# Designing a nanobody against a clostridial GIY-YIG protein

The starting design is a 112-residue nanobody that sits against a GIY-YIG domain-containing protein from Clostridia, using CDR2, CDR3 and part of its framework. All structures and binding outcomes here are computed, and none has been checked by experiment.

Target sequence: MKFCRKLYVGESIRNPERVKWRLRHNAGQFSVYVIALAASPEDQLDIIHCGYLKQRCFDTEHMLVVGLASSRQEALEIVTRLVEEVVRETGDADIRGYILNTCAVERPRKGF

Starting nanobody: EVQLVESGGGLVQAGGSLRLSCVASGIPIDKHLMAWYRQPPGNERDWVATIYYSVRLYADSVKGRFTVSRDNAKNTLYLQMNSLEPEDTATYYCWDFKNNIWGQGTLVTVSS

Modelled complex:
Amino acid sequence: MKFCRKLYVGESIRNPERVKWRLRHNAGQFSVYVIALAASPEDQLDIIHCGYLKQRCFDTEHMLVVGLASSRQEALEIVTRLVEEVVRETGDADIRGYILNTCAVERPRKGF
Amino acid sequence: EVQLVESGGGLVQAGGSLRLSCVASGIPIDKHLMAWYRQPPGNERDWVATIYYSVRLYADSVKGRFTVSRDNAKNTLYLQMNSLEPEDTATYYCWDFKNNIWGQGTLVTVSS
Repeated sequence: MKFCRKLYVGESIRNPERVKWRLRHNAGQFSVYVIALAASPEDQLDIIHCGYLKQRCFDTEHMLVVGLASSRQEALEIVTRLVEEVVRETGDADIRGYILNTCAVERPRKGF
Repeated sequence: EVQLVESGGGLVQAGGSLRLSCVASGIPIDKHLMAWYRQPPGNERDWVATIYYSVRLYADSVKGRFTVSRDNAKNTLYLQMNSLEPEDTATYYCWDFKNNIWGQGTLVTVSS
């Protein structure tokens, strides 16, 4: 599971770093929805409740997370903002292309 | 004044297909995040599908069976429902996220 450095975080998420840590370690957090690039290339985004990420058949290895929300309503607000940004900046609604070109994947760089 | 009017509901046998329509007035449907929700008898409304620009999102229970789409010239939102199951029985509503406006609903009954 990878996170964009420019992460769209809902206002109700007070500690995004703690949420990211829990998601990376599959620690379980019922109230969190993940907005990610869609697994299927025909789709652009998925909204996934963190409860589904605990299932062993769910592929989190190739998941690129672009947003975090504590409710479905907040997740839809994030999707709205993201789509409007992409249209404003590029003139089309190619969300996947925009994210792949602008999203710096968060990595531990210096090992400290 | 914003109005949403659903139609196309009815009685269908399990395994059948049905297409719902939602005609919008007072808004340009291609500029708003639009969604389908459903309310099974005696239960709360559940999210079904969302469309905004080219972004389509689906509840896990309907993914692969339902398709959301729109016709901008007719200002109409569609829900194509295939491989219907008795658990899909509900009143289906369209919803305009920006204005928080609901249609009156159309009843879908799936018989076994």

Residues are numbered sequentially along each chain, not by an antibody scheme. The nanobody's Trp47, Thr50, Tyr52, Tyr53 and Phe97 lie along a helical stretch of the target from Arg72 to Val87. Its Val55 and Leu57 reach a strand spanning target Leu45 to Ile47, and its Lys63 forms a salt bridge with target Asp46.

Each design makes one edit to the nanobody and is compared with the reference, the best design so far, which is initially the starting sequence.

## 1. Thr50Leu

Does CDR2 benefit from leucine in place of the small, polar Thr50? Predicted affinity is lower, and the edit is dropped. Threonine rests against target Leu76, seemingly a natural partner for leucine, but the variant cannot be placed reliably. Leucine's forked end may fit this space poorly.

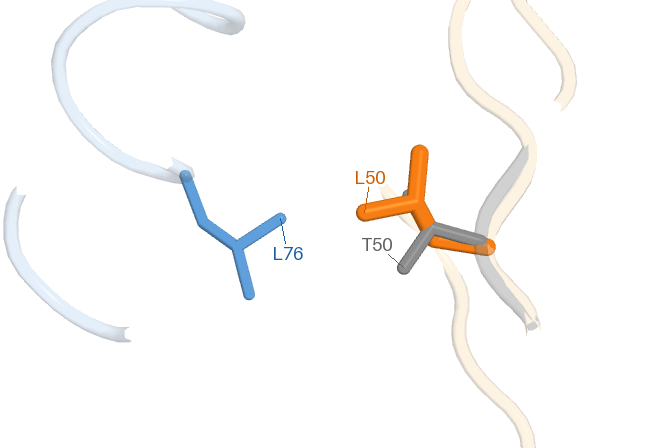
Thr50Leu is overlaid on the reference pose beside target Leu76, with the old side chain gray, the new one orange and target residues blue. In every panel, a dashed line is a polar contact in that particular model; only those that persist from model to model count as bonds in the text.

## 2. Val55Leu

What happens when Val55 in CDR2 grows by one carbon? The design is predicted to bind more weakly. Valine nestles against target Leu45 and Ile95, whereas leucine leaves the pose uncertain. Both are hydrophobic, so size or shape is the likelier problem.

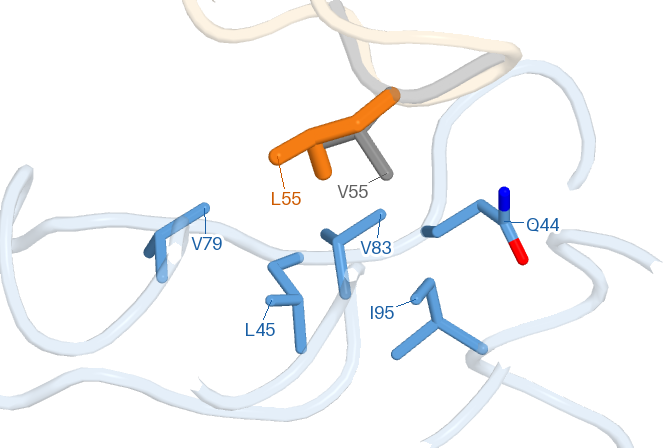
Val55Leu is shown with target Gln44, Leu45, Val79, Val83 and Ile95.

## 3. Tyr53Met

Can flexible methionine stand in for the ring of Tyr53 in CDR2? Computed binding goes down. Tyrosine covers a nonpolar patch formed by target Val83, Val87 and Ala93. Methionine yields no dependable pose, perhaps because a narrow chain covers this patch less well than a flat ring.

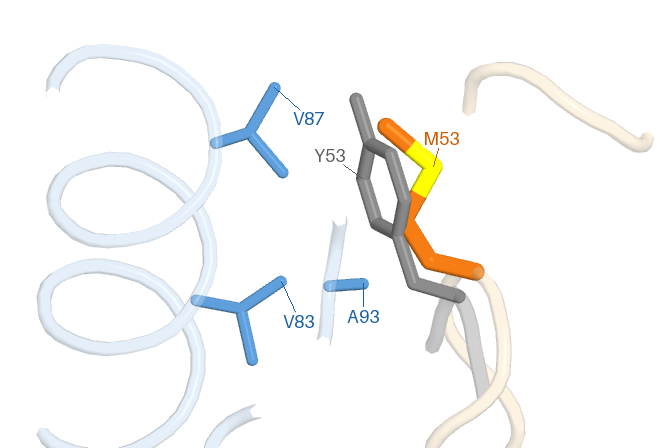
Tyr53Met appears beside target Val83, Val87 and Ala93.

## 4. Tyr52Gly

How does the design fare without the side chain of Tyr52, also in CDR2? It is less likely to bind, by the model. Tyrosine lies against target Thr80, Val83 and Glu84 and hydrogen-bonds to that glutamate. Glycine offers no replacement and loosens the backbone, which may explain why no clear pose emerges.

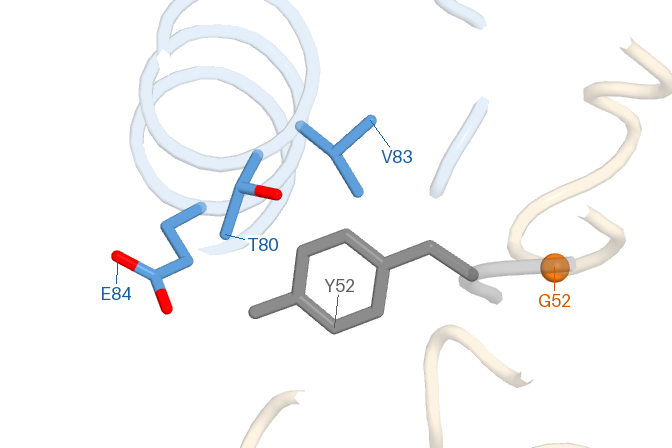
Tyr52Gly is drawn with target Thr80, Val83 and Glu84.

## 5. Tyr53Leu

Would leucine suit the patch under Tyr53? The result is a predicted loss. Tyrosine's contacts with target Val83, Val87 and Ala93 give way to an uncertain placement. As with methionine, hydrophobicity alone seems insufficient.

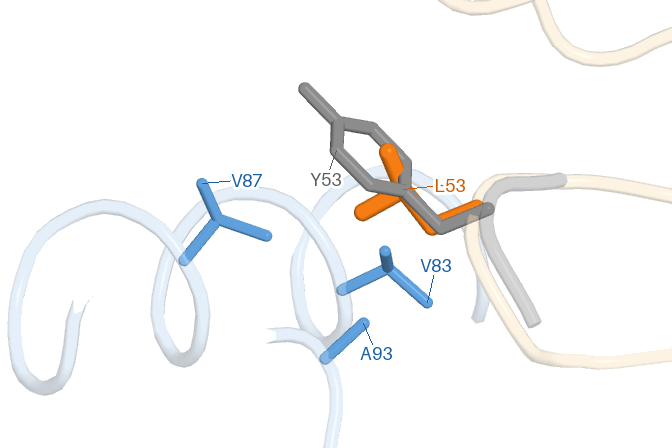
Tyr53Leu is laid onto the reference pose near target Val83, Val87 and Ala93.

## 6. Tyr53Gly

And if glycine takes position 53? Predicted affinity is much lower. No side chain remains to cover target Val83, Val87 and Ala93, and the model finds no convincing arrangement. The larger loss suggests that methionine and leucine preserve some of tyrosine's contribution.

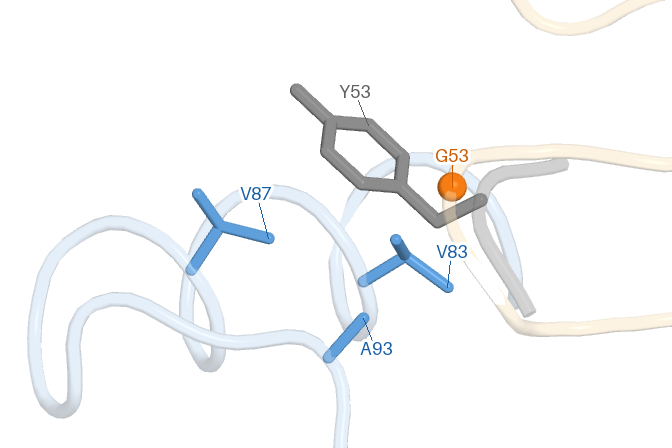
Tyr53Gly is seen against target Val83, Val87 and Ala93.

## 7. Tyr53Arg

What does a long, positively charged arginine do in place of Tyr53? Computed binding falls. Target Glu84 is nearby, but the pose is too uncertain to establish a salt bridge. A charged group is probably a poor cover for the valines and alanine that tyrosine touches.

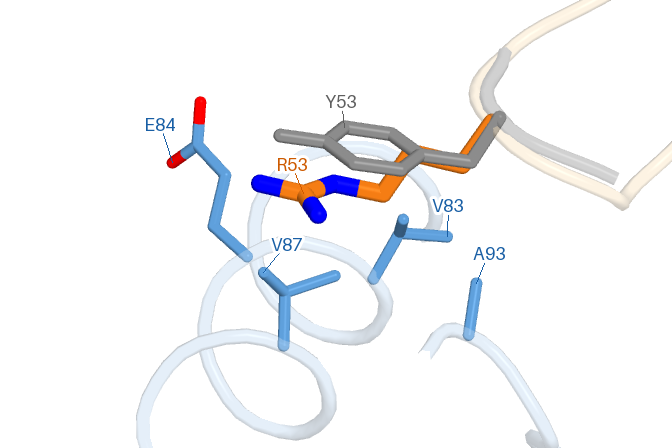
Tyr53Arg is superimposed on the reference pose with target Val83, Glu84, Val87 and Ala93.

## 8. Tyr52Glu

How does an acidic residue fare at position 52? Predicted affinity is about the same, so the reference stands. The nanobody adopts a different pose, however. Tyrosine meets target Thr80, Val83 and Glu84, while glutamate touches Leu76 and forms a salt bridge with Arg72. The new charge pair may offset the lost ring contacts, a reminder that similar outcomes can come from different interfaces.

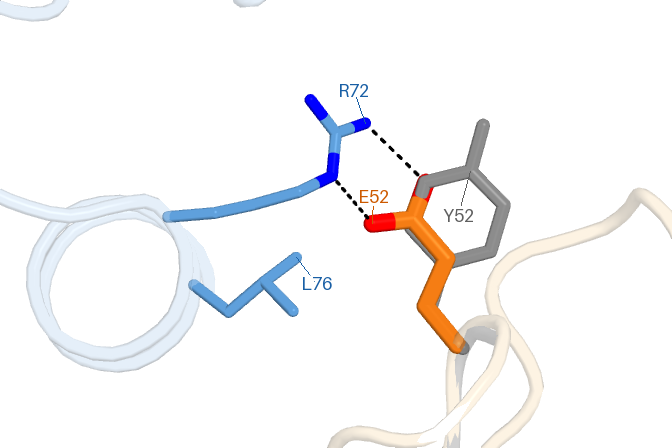
Tyr52Glu is shown near target Arg72 and Leu76, with the old binder laid onto the new pose.

## 9. Leu57Asp

Can Leu57 in CDR2 become an aspartate? This brings a large predicted loss. Leucine spans the target's strand and helix, touching Leu45, Asp46, Ile47 and Val79, while the variant has no trustworthy pose. Burying a negative charge among nonpolar side chains, next to another aspartate, is probably costly.

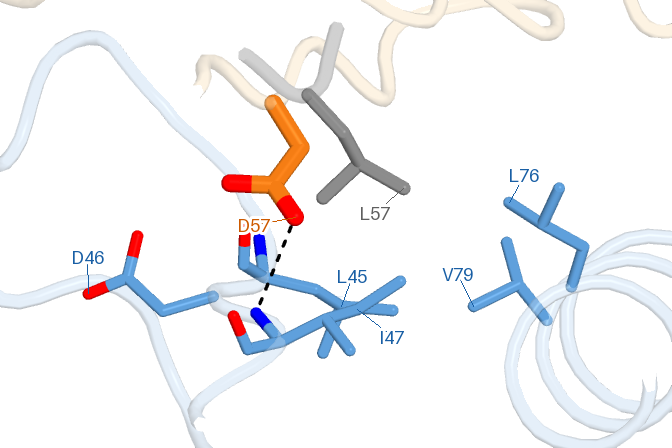
Leu57Asp is drawn with target Leu45, Asp46, Ile47, Leu76 and Val79.

## 10. Thr50Met

What does methionine make of position 50? Computed binding is essentially unchanged, and threonine stays. Methionine keeps the contact with target Leu76 and also reaches Val79. Its unbranched chain may adapt where leucine cannot, but the added contact brings no clear benefit.

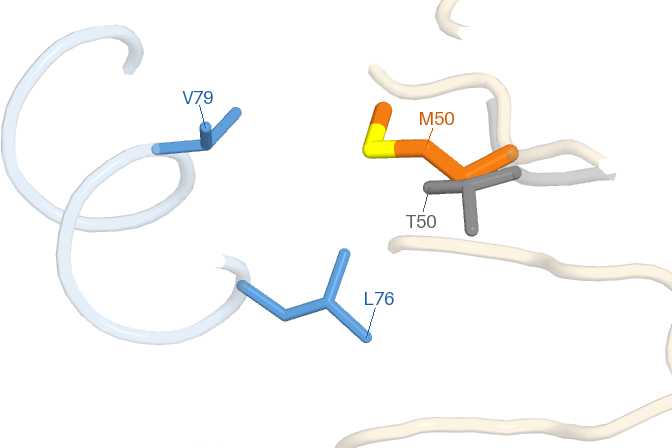
Thr50Met appears next to target Leu76 and Val79.

## 11. Tyr53Val

Could compact valine replace Tyr53? The design is predicted to bind more weakly, and its placement is unresolved. Valine is probably too short to span target Val83, Val87 and Ala93 as the ring does. Every replacement tried here falls short, although none is aromatic.

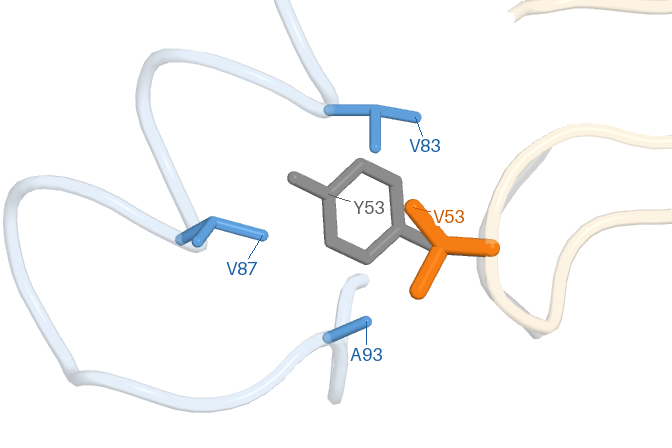
Tyr53Val is pictured with target Val83, Val87 and Ala93.

## 12. Val55Ile

What about isoleucine at position 55, which keeps valine's branch next to the backbone? Predicted affinity is lower. Valine's fit against target Leu45 and Ile95 is replaced by a doubtful pose. Together with the leucine result, this suggests little room for an extra carbon, whatever the branching.

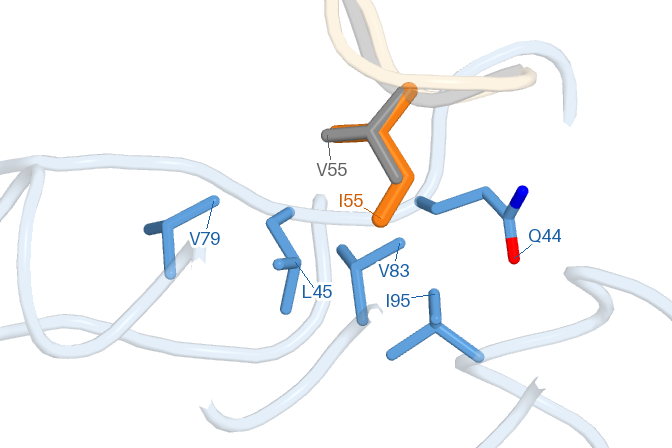
Val55Ile is overlaid on the reference pose among target Gln44, Leu45, Val79, Val83 and Ile95.

## 13. Val55Arg

How does the same position respond to arginine? Computed binding drops sharply, with no reliable pose. Although target Asp43 and Asp46 are nearby, valine's actual partners are the nonpolar Leu45 and Ile95. Arginine likely adds the cost of a buried charge to that of excess bulk.

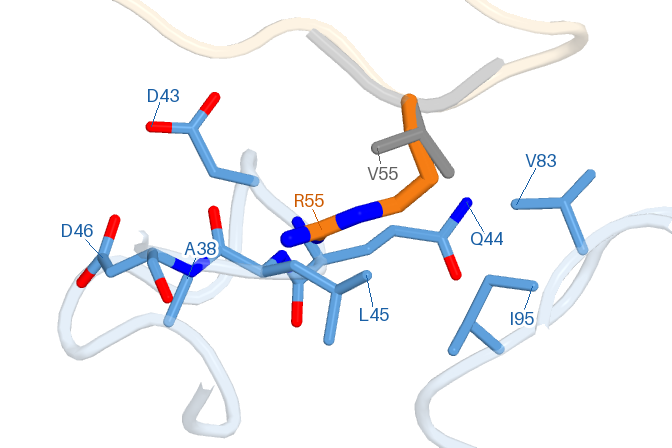
Val55Arg is laid onto the reference pose with target Ala38, Asp43, Gln44, Leu45, Asp46, Val83 and Ile95.

## 14. Leu57Val

Does shortening Leu57 to valine matter? Predicted affinity holds about level, and the edit is not kept. Valine still touches target Leu45, Asp46 and Ile47 but no longer reaches Val79. The nanobody's Ser54 also loses its hydrogen bonds to target Gln44 and the backbone of Ala93. Those bonds appear dispensable, and staying nonpolar at position 57 seems to matter more than length.

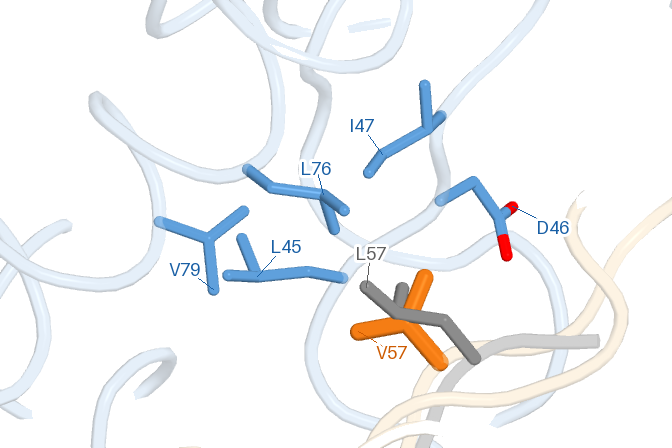
Leu57Val is shown beside target Leu45, Asp46, Ile47, Leu76 and Val79.

## 15. Phe97Leu

What follows when Phe97 in CDR3 trades its ring for leucine? There is a large predicted gain, and this design becomes the reference. Phenylalanine touches target Gln73, Leu76, Glu77 and Thr80, while leucine keeps only Leu76 and Glu77. Elsewhere, the nanobody's Tyr53 leaves target Ala93, and its Ser54 loses both hydrogen bonds.

These lost contacts do not explain the gain. One possibility is that the smaller side chain lets the nanobody settle more comfortably against the helix.

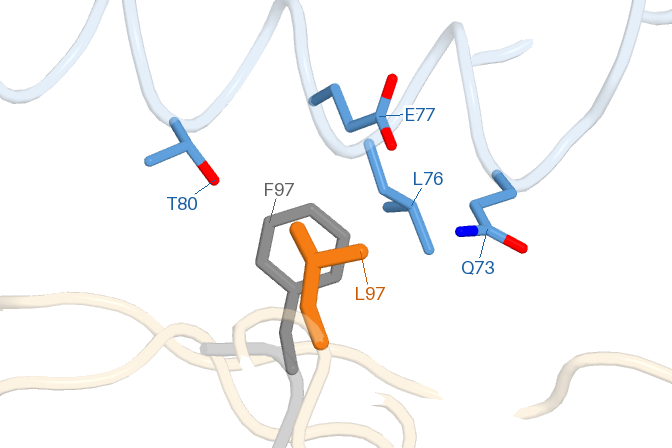
Phe97Leu is drawn with target Gln73, Leu76, Glu77 and Thr80.

## 16. Leu57Ile

With Leu97 in place, how does isoleucine compare with Leu57? The design is predicted to bind more tightly and becomes the reference, carrying both edits. In the previous reference, leucine touches target Leu45, Ile47 and Val79 but no longer Asp46. Isoleucine meets all four. It has the same size and nonpolar character, so its different branching probably fits the junction of strand and helix better.

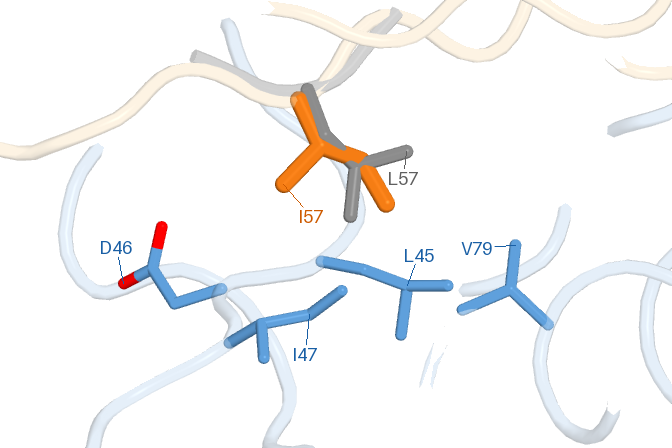
Leu57Ile appears among target Leu45, Asp46, Ile47 and Val79.

## 17. Ser54Lys

What does lysine do in place of Ser54 in CDR2? Computed binding stays about where it is, and serine is retained. In the reference, serine only grazes target Gln44 and Ala93. Lysine rests on Ala93 and forms a salt bridge with Asp92. The cost of drawing these charges out of water and restraining a flexible chain may cancel their attraction.

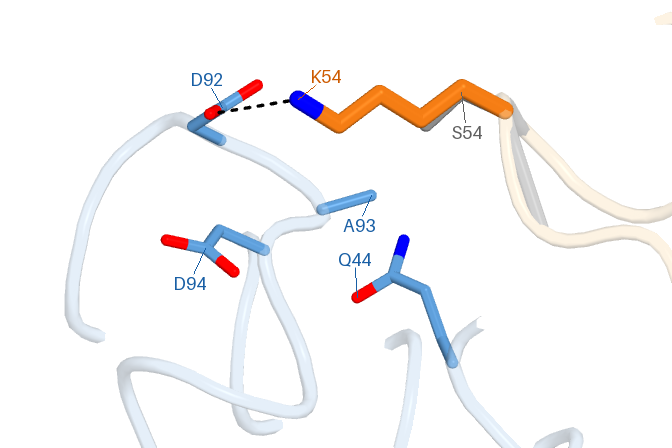
Ser54Lys is shown with target Gln44, Asp92, Ala93 and Asp94.

## The resulting design

The best design overall is design 16, which carries Phe97Leu and Leu57Ile. Its predicted affinity is much higher than that of the starting design, and its interface is modelled with confidence.

Final nanobody: EVQLVESGGGLVQAGGSLRLSCVASGIPIDKHLMAWYRQPPGNERDWVATIYYSVRIYADSVKGRFTVSRDNAKNTLYLQMNSLEPEDTATYYCWDLKNNIWGQGTLVTVSS

Some unedited residues have new partners in this complex. The nanobody's Leu33 in CDR1 lies against target Leu76, Val79 and Thr80, and its Trp95 in CDR3 meets Gln73 and Leu76. Its Val55 now touches target Val83 and Ile95, and its framework Asp60 has moved from the target's own Tyr52 to Phe58.

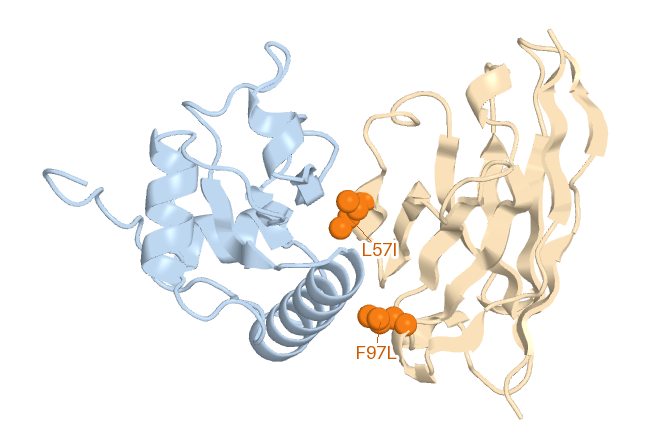
The whole final complex shows the target in pale blue and the nanobody in pale orange, with the Leu57Ile and Phe97Leu side chains as orange spheres.

## What this target wants

The predictions favor well-fitted nonpolar side chains along the target's helix and neighboring strand. On the nanobody, that means leucine rather than phenylalanine at position 97, against target Leu76 and Glu77, and isoleucine at 57, between target Ile47 and Val79. It also means a small valine at 55, beside target Ile95, and tyrosine at 53, across target Val83 and Val87.

The nanobody's Tyr52 supplies packing and a hydrogen bond to target Glu84; glutamate matches it in the model only with a different pose. Position 50 accepts threonine or methionine. The framework's Trp47 and Lys63 keep their contacts with target Arg72 and Asp46, though neither is tested by an edit.

The predictions argue against charge on the nonpolar patches, especially aspartate at nanobody position 57 or arginine at 55. They also disfavor glycine at 52 or 53, non-aromatic replacements at 53, extra bulk at 55 and leucine at 50. An added contact or salt bridge does not by itself raise predicted affinity, and the largest predicted gain comes from a smaller side chain.